# Nanobody substitutions against a DUF2442 domain-containing protein

The target was a bacterial DUF2442 domain-containing protein.

Target sequence: MYLAIKDVKPLEDYTLLLKFENNEERIFDVKPYLEIGKFKELKDKNLFESVRVSFDSIEWANQLDLDPELLYEKSYNKSVKRNI

Starting nanobody (numbered sequentially along the chain): QVKLEESGGGLVQAGGSLRLSCAASGSTFSSLYMGWFRQAPGKEREFVADIGGRKGSTYYADSVKGRFTIYRDNYKNTVYLQMNSLKPEDTAVYYCNAADLYEAKQYWGQGTQVTVSS

Backbone model:
């Protein structure tokens, strides 16, 4: 199955802070997608910052969305990014 | 690894219609964001329409809204662009685009010429 998104906050450098339904907080980097098709529009900071939770995932004002499974698989756990 | 084959371009009079097709092979079609871009002589390639995401959501450039319709047939691994009420300013090479979001890669077709005469 998959984990739904409960909350999203746009961060600096085209990253997103995601909170999943299991209360994990993960960082998703949008930069790899900024040269792909309609995702190029997200280079506009106002559009990037328009992101919101929509149903069980996220959506921008231009109706771009992403699968919650993709968001989980390609994100990093906030605490795992520490060098330990 | 994804290969895209466009077809359906040609010469048409203003007010006419064409349907472009883009057949995809070499990857899982249903996981791709698919779309159309176009490039007129001396201009940069511009977005026309796409279809993808969880809901199969469609999005259109303002210049084509209400005239063009994008849709896909997952059984045939093909995306279509129905172009109605064509205008001379729609004249361009139309390129199919596929985006694999898991690999963060995109693929382009070779393009198909659409020419709309007045």
């Amino acid at each position: 199955m998959y984990l739904a998104i409960k909350d999203v906050k746009p961060l600096e450098d085209y990253t997103l802070l995601l909170k999943f339904e299991n209360n994990e907080e993960r960082i998703f980097d949008v930069k790899p997608y900024l040269e792909i098709g309609k995702f190029k529009e997200l280079k506009d900071k106002n559009l990037f910052e328009s992101v919101r939770v929509s149903f069980d995932s996220i959506e921008w004002a231009n109706q771009l969305d992403l699968d919650p499974e993709l968001l989980y698989e390609k994100s990093y756990n906030k605490s795992v990014k520490r060098n330990i | 690894q994804v290969k895209l084959e466009e077809s359906g371009g040609g010469l048409v009079q203003a007010g006419g219609s064409l349907r472009l097709s883009c057949a995809a092979s070499g990857s899982t079609f249903s996981s791709l964001y698919m779309g159309w871009f176009r490039q007129a002589p001396g201009k940069e390639r511009e977005f026309v329409a796409d279809i993808g995401g969880r809901k199969g959501s469609t999005y259109y450039a303002d210049s084509v809204k209400g005239r063009f319709t994008i849709y896909r047939d997952n059984y045939k691994n093909t995306v279509y662009l129905q172009m109605n009420s064509l205008k001379p300013e729609d004249t361009a090479v139309y390129y199919c685009n596929a985006a694999d979001l898991y690999e963060a890669k995109q693929y382009w077709g070779q393009g198909t010429q659409v020419t709309v005469s007045s």

Binding was never measured; all structures and effects described here came from computational prediction.

Mutant 1. K105L/Q106V changed CDR3 of the starting nanobody, the first template. Lys105 had grazed target Ile36, while Gln106 lay against it and hydrogen-bonded to the target backbone at Glu35 and Gly37. Predicted affinity diminished versus the template. The complex could not be modelled reliably, so any explanation is tentative, but valine cannot make glutamine's side-chain hydrogen bonds.

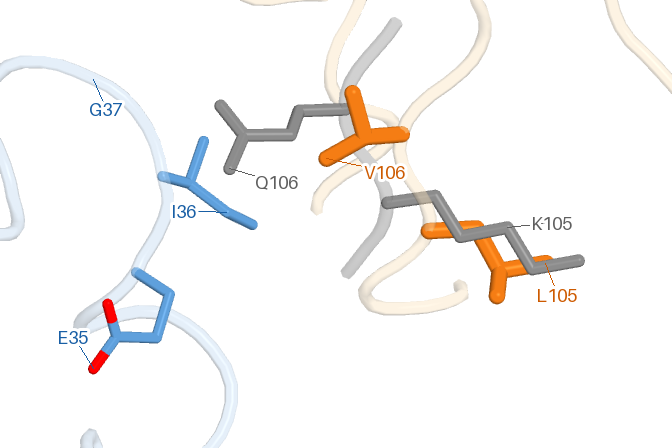
K105L/Q106V beside target Glu35, Ile36 and Gly37, with old side chains in gray, new ones in orange and target residues in blue. Only one of the repeated predictions is pictured each time, with dashes for its possible hydrogen bonds; the text follows the consensus of the predictions, so the two can differ.

Mutant 2. R54F/Y59F changed CDR2, where Arg54 had formed a salt bridge with target Asp56 and touched Asp67 and Pro68, and Tyr59 had rested on target Lys38. With the pair introduced, predicted binding improved, and this became the template. Phe54 gave up the salt bridge but added target Tyr2 and Ser57, while Phe59 added target Gln63 and Leu64. Broader nonpolar packing may have helped at either site.

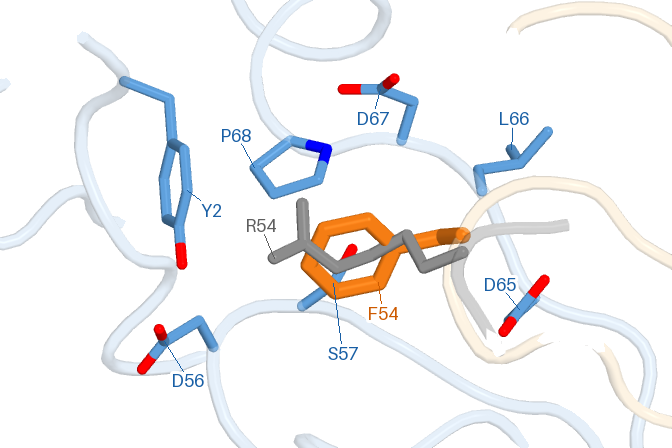
R54F among target Tyr2, Asp56, Ser57, Asp67 and Pro68.

Mutant 3. L101Y/Y102F changed CDR3. Leu101 had sat among target Tyr33, Phe39 and Leu70; Tyr102 had lain along target Leu70, Glu73 and Lys74, hydrogen-bonding to the Leu70 backbone. The affinity prediction showed a large decline from the template. Tyr101 reached target Ile36 but lost Leu70, and Phe102, lacking a hydroxyl, lost the hydrogen bond to Leu70. Either loss could have been responsible.

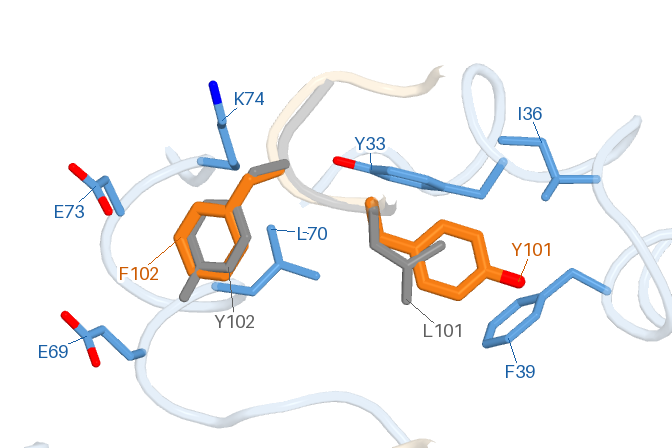
L101Y/Y102F with target Tyr33, Ile36, Phe39, Leu70, Glu73 and Lys74.

Mutant 4. A104P replaced a CDR3 alanine that touched target Pro32 and Tyr33. It likely made the nanobody a tighter binder in the prediction, and was carried forward. Pro104 kept the same partners, while binder Ala99 and Leu101 gained target Ile36 and a few other contacts shifted. Proline restricts the backbone and may have steadied the loop in a suitable shape.

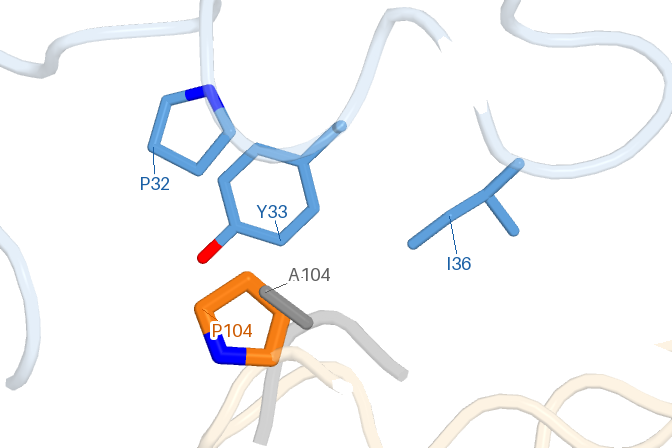
A104P beside target Pro32, Tyr33 and Ile36.

Mutant 5. K105G removed a CDR3 side chain that had no persistent contact with the target. With this substitution, predicted affinity fell sharply. Gly105 only brushed target Ile36, and binder Leu101 moved from Ile36 to Phe39. The contacts did not explain so large a drop; glycine's flexibility may have unsettled the loop.

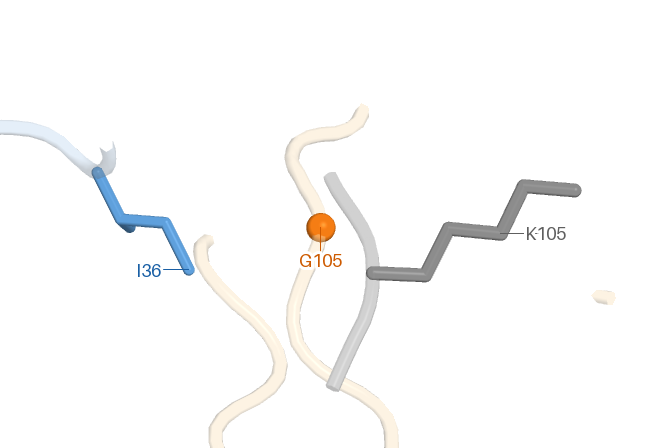
K105G near target Ile36.

Mutant 6. K55L/A99L changed two loops. In CDR2, Lys55 had touched target Phe55 and Asp65 and formed a salt bridge with Glu59; in CDR3, Ala99 had touched target Ile36. Predicted affinity was lower than the template's. Leu55 kept its neighbours without the salt bridge, and Leu99 met target Gly37 and Phe39 instead of Ile36. Binder Phe54 and Phe59 each lost an interaction, suggesting that the added bulk at 99 shifted the fit.

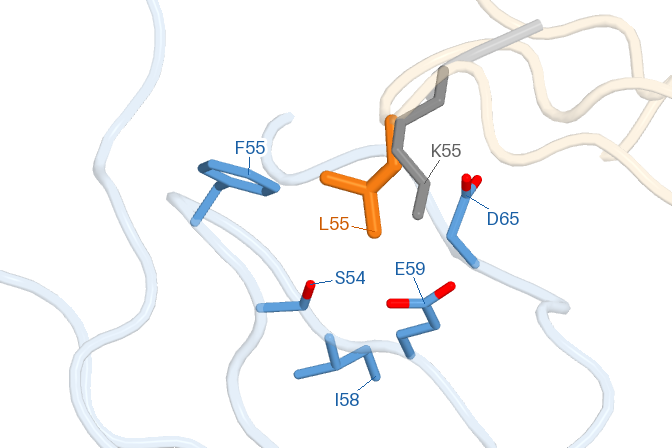
K55L with target Phe55, Glu59 and Asp65.

Mutant 7. F54R/Y102E replaced two aromatic residues. Phe54 had covered target Tyr2, Ser57, Asp67 and Pro68, and Tyr102 had lain on target Leu70 and Glu73. When the pair was introduced, modelled binding was greatly weakened. Arg54 regained the salt bridge to target Asp56 but lost Tyr2 and Ser57. Glu102 left target Leu70 and put a negative charge near Glu73, where repulsion probably added to the cost of lost packing.

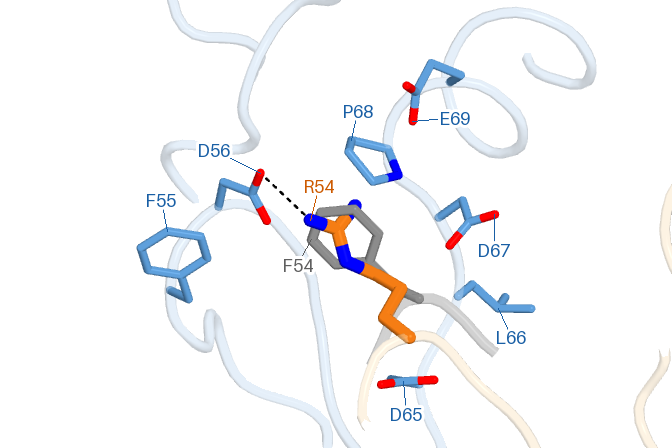
F54R with target Asp56, Asp65, Asp67 and Pro68.

Mutant 8. Y33K/D50G altered CDR1 and CDR2. Binder Tyr33 had rested on target Phe39, and Asp50 had hydrogen-bonded to the backbone of target Lys38. Predicted affinity dropped far below the template's, and no dependable binding arrangement emerged. A charged lysine beside a hydrophobic patch and the loss of the Asp50 side chain were both possible causes.

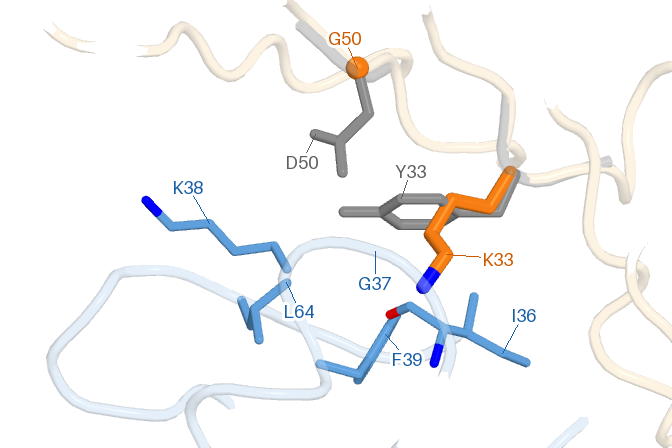
Y33K/D50G laid onto the template's pose, near target Lys38, Phe39 and Leu64.

Mutant 9. F59L/Y102E replaced Phe59, which had spanned target Lys38, Gln63 and Leu64, and Tyr102, which had bonded to target Leu70 and touched Glu73. The pair likely gave a looser binder than the template, according to the prediction. Leu59 failed to reach target Leu64, and Glu102 again sat near the like charge of target Glu73. Both changes plausibly contributed.

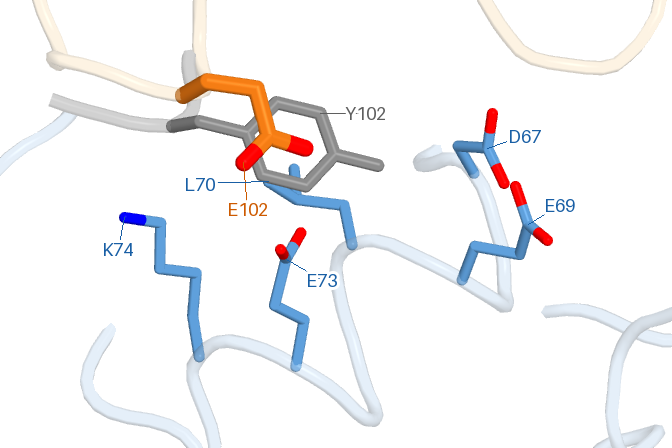
Y102E with target Glu69, Leu70, Glu73 and Lys74.

Mutant 10. F59L/L101V shrank two side chains: Phe59, on target Lys38, Gln63 and Leu64, and Leu101, on target Tyr33, Ile36 and Leu70. Affinity was predicted to decrease. Leu59 again missed target Leu64, Val101 exchanged target Ile36 for Phe39, and binder Tyr102 lost its hydrogen bond to target Leu70. The smaller residues may have filled their sites less well.

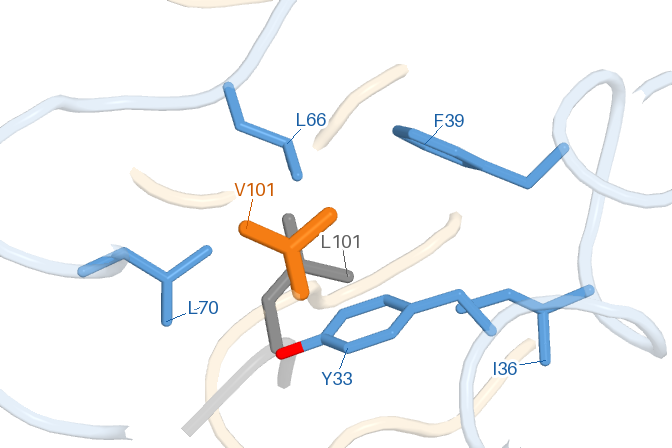
L101V among target Tyr33, Ile36, Phe39 and Leu70.

Mutant 11. Y33H/F59I replaced binder Tyr33, which lay on target Phe39, and Phe59, which contacted target Lys38, Gln63 and Leu64. Predicted affinity improved over the template, and both substitutions were kept. His33 only skimmed target Phe39, which binder Leu101 now contacted. Unlike leucine, Ile59 held all three partners, suggesting that shape mattered more than aromaticity there. The source of the gain was unclear from the contacts.

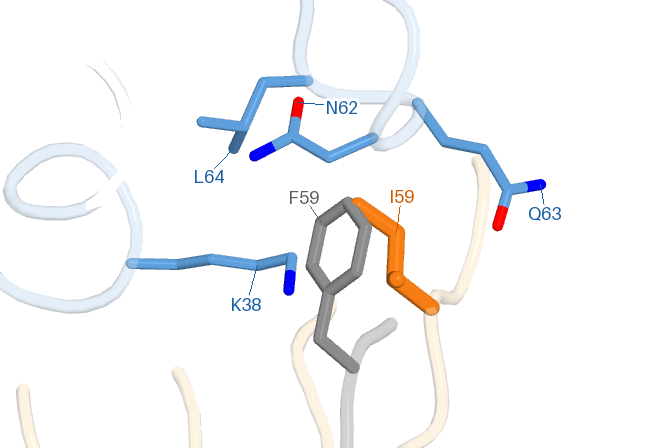
F59I with target Lys38, Gln63 and Leu64.

Mutant 12. L101F/Y102R replaced Leu101, which touched target Tyr33, Phe39 and Leu70 and made a backbone hydrogen bond to Tyr33, and Tyr102, which bonded to target Leu70 and lay along Glu73 and Lys74. With both introduced, predicted binding was weakened. Phe101 added target Ile36 and Leu66, and Arg102 formed a salt bridge with target Glu73. However, the hydrogen bonds to target Tyr33 and Leu70 disappeared, which perhaps outweighed these additions.

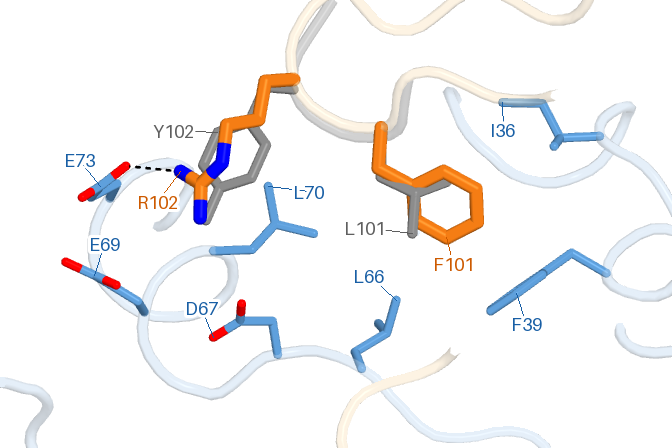
L101F/Y102R with target Ile36, Phe39, Leu66, Leu70 and Glu73.

Mutant 13. L101D/Y102K put charges in place of Leu101, in the target's Tyr33, Phe39 and Leu70 cluster, and Tyr102, along target Leu70, Glu73 and Lys74. The predicted result was a steep decline in affinity. Asp101 lost target Tyr33 and Phe39 and approached the like-charged Asp67. Lys102 kept only a backbone hydrogen bond to target Lys74. This largely nonpolar site probably offered little to compensate for stripping water from charged groups.

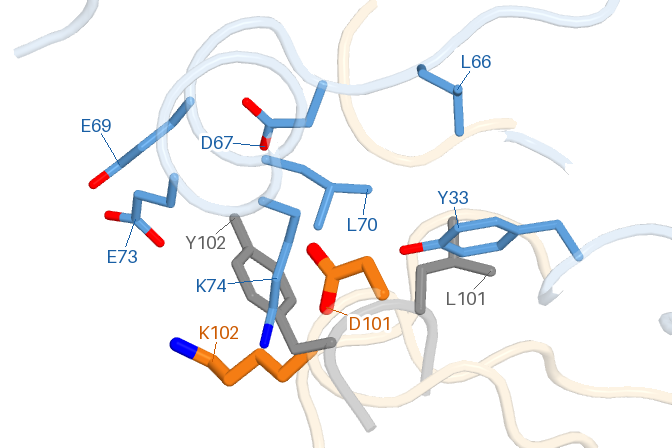
L101D/Y102K with target Tyr33, Asp67, Leu70, Glu73 and Lys74.

Mutant 14. F54L replaced the ring that covered target Tyr2, Ser57, Asp67 and Pro68 and whose backbone bonded to Asp65. The predicted binder was neither appreciably tighter nor looser, and the template kept Phe54. Leu54 contacted only target Asp67, through packing and a backbone hydrogen bond. The ring's wider reach was therefore apparently dispensable.

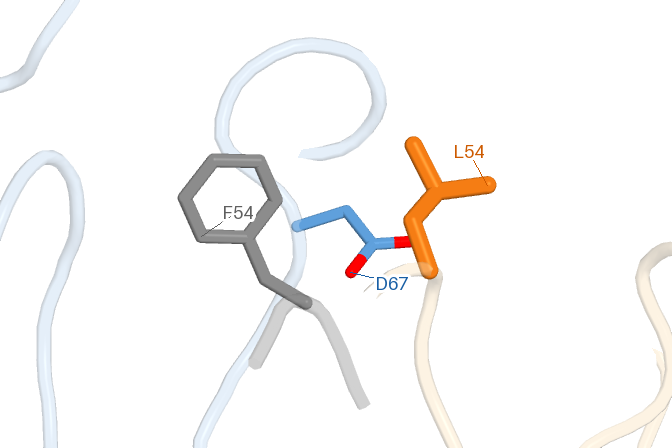
F54L beside target Asp67, with the template laid onto the mutant's pose.

Mutant 15. H33P/I59L replaced His33, in light contact with target Phe39, and Ile59, on target Lys38, Gln63 and Leu64. Computed affinity decreased. Pro33 had no lasting partner, and Leu59 once more lost target Leu64. That recurring loss was a plausible cause, although proline might also have distorted CDR1.

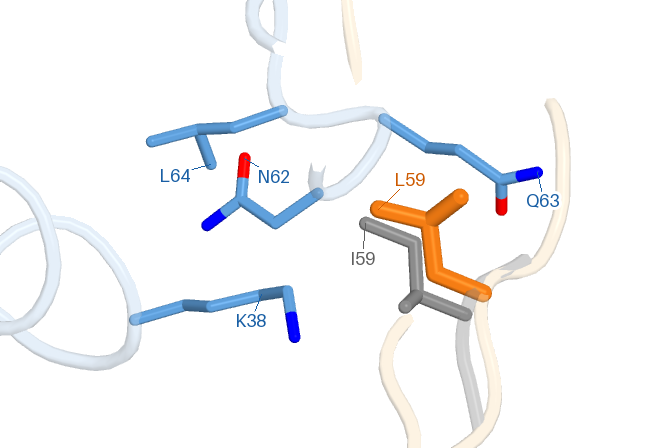
I59L with target Lys38, Gln63 and Leu64.

Mutant 16. K55L/P104F replaced Lys55, which touched target Phe55 and bonded to Glu59 and Asp65, and Pro104, which touched target Pro32, Tyr33 and Ile36. Predicted affinity rose, making this the new template. Phe104 kept target Pro32 and Tyr33 and traded Ile36 for Lys74. Leu55 made no stable contact, while binder Ser57 gained a hydrogen bond to target Asp65. The larger nonpolar surface at 104 may have helped, though neither substitution was tested alone.

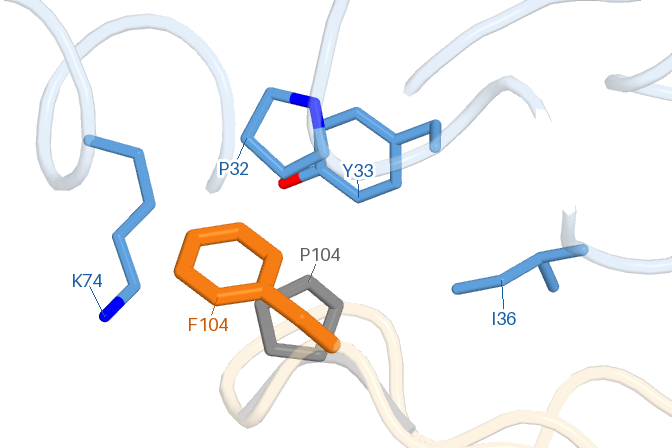
P104F with target Pro32, Tyr33, Ile36 and Lys74.

Mutant 17. G53S/I59Y changed CDR2, where Gly53 had lightly touched target Asp65 and Ile59 had spanned target Lys38, Gln63 and Leu64. When the pair was introduced, predicted binding became much weaker. Tyr59 reached target Asn62 at the expense of Leu64. Ser53 had no regular contact, and binder Phe54 lost its backbone hydrogen bond to target Asp65, hinting that the turn depended on glycine.

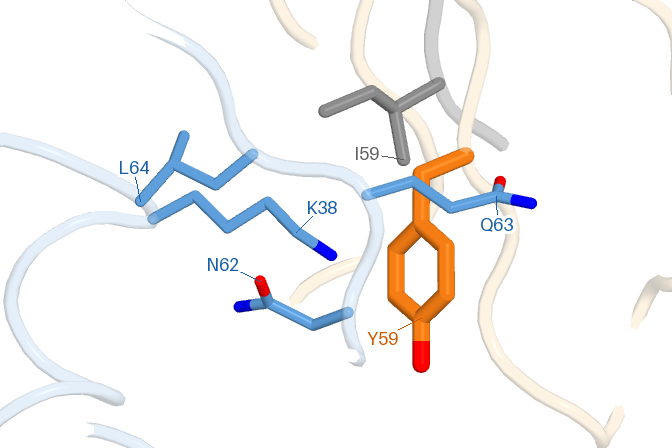
I59Y with target Lys38, Asn62, Gln63 and Leu64.

Mutant 18. Y102E/Q106E made CDR3 more acidic. Tyr102 had lain along target Leu70, Glu73 and Lys74, and Gln106 had touched target Ile36 and bonded to the Glu35 and Gly37 backbone. Predicted affinity showed a large decline from the template. Glu102 again faced target Glu73 and was probably repelled. Glu106 lost the bond to target Glu35, as expected of a carboxylate that cannot donate hydrogen bonds.

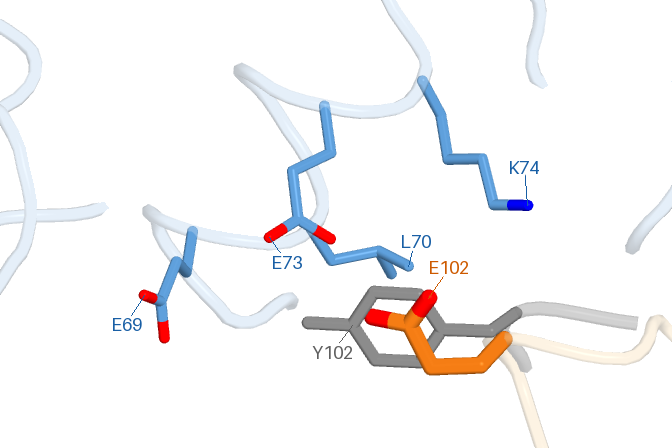
Y102E with target Glu69, Leu70, Glu73 and Lys74.

The best design overall was mutant 16, which differed from the start by Y33H/R54F/K55L/Y59I/A104F. It was predicted to bind far better than the starting nanobody, with a confidently modelled interface.

Final sequence: QVKLEESGGGLVQAGGSLRLSCAASGSTFSSLHMGWFRQAPGKEREFVADIGGFLGSTIYADSVKGRFTIYRDNYKNTVYLQMNSLKPEDTAVYYCNAADLYEFKQYWGQGTQVTVSS

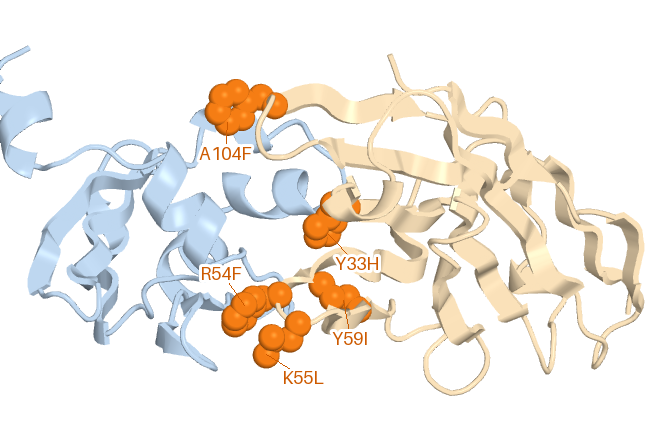
The final complex, with the target in pale blue, the binder in pale orange and side chains that differ from the start as orange spheres.

The predictions favored a CDR3 that covered the target's helical hydrophobic patch: Leu101 against target Tyr33, Phe39 and Leu70, Tyr102 along target Leu70, Glu73 and Lys74, and proline or phenylalanine at 104 against target Pro32 and Tyr33. Gln106 bonded to the target backbone at Glu35 and Gly37. In CDR2, they favored phenylalanine or leucine at 54 beside target Asp67, and isoleucine or phenylalanine at 59 reaching target Leu64. Binder Ser57 bonded to target Asp65, and framework Phe37 and Phe47 rested on target Gly37 and Lys38.

The predictions disfavored glycine at binder position 105 and, on evidence from paired substitutions, leucine or tyrosine at 59 and any tested replacement of Leu101, Tyr102 or Gln106, particularly acidic ones. Although the target offered many acidic residues, well-fitting uncharged side chains generally fared better than those that formed salt bridges.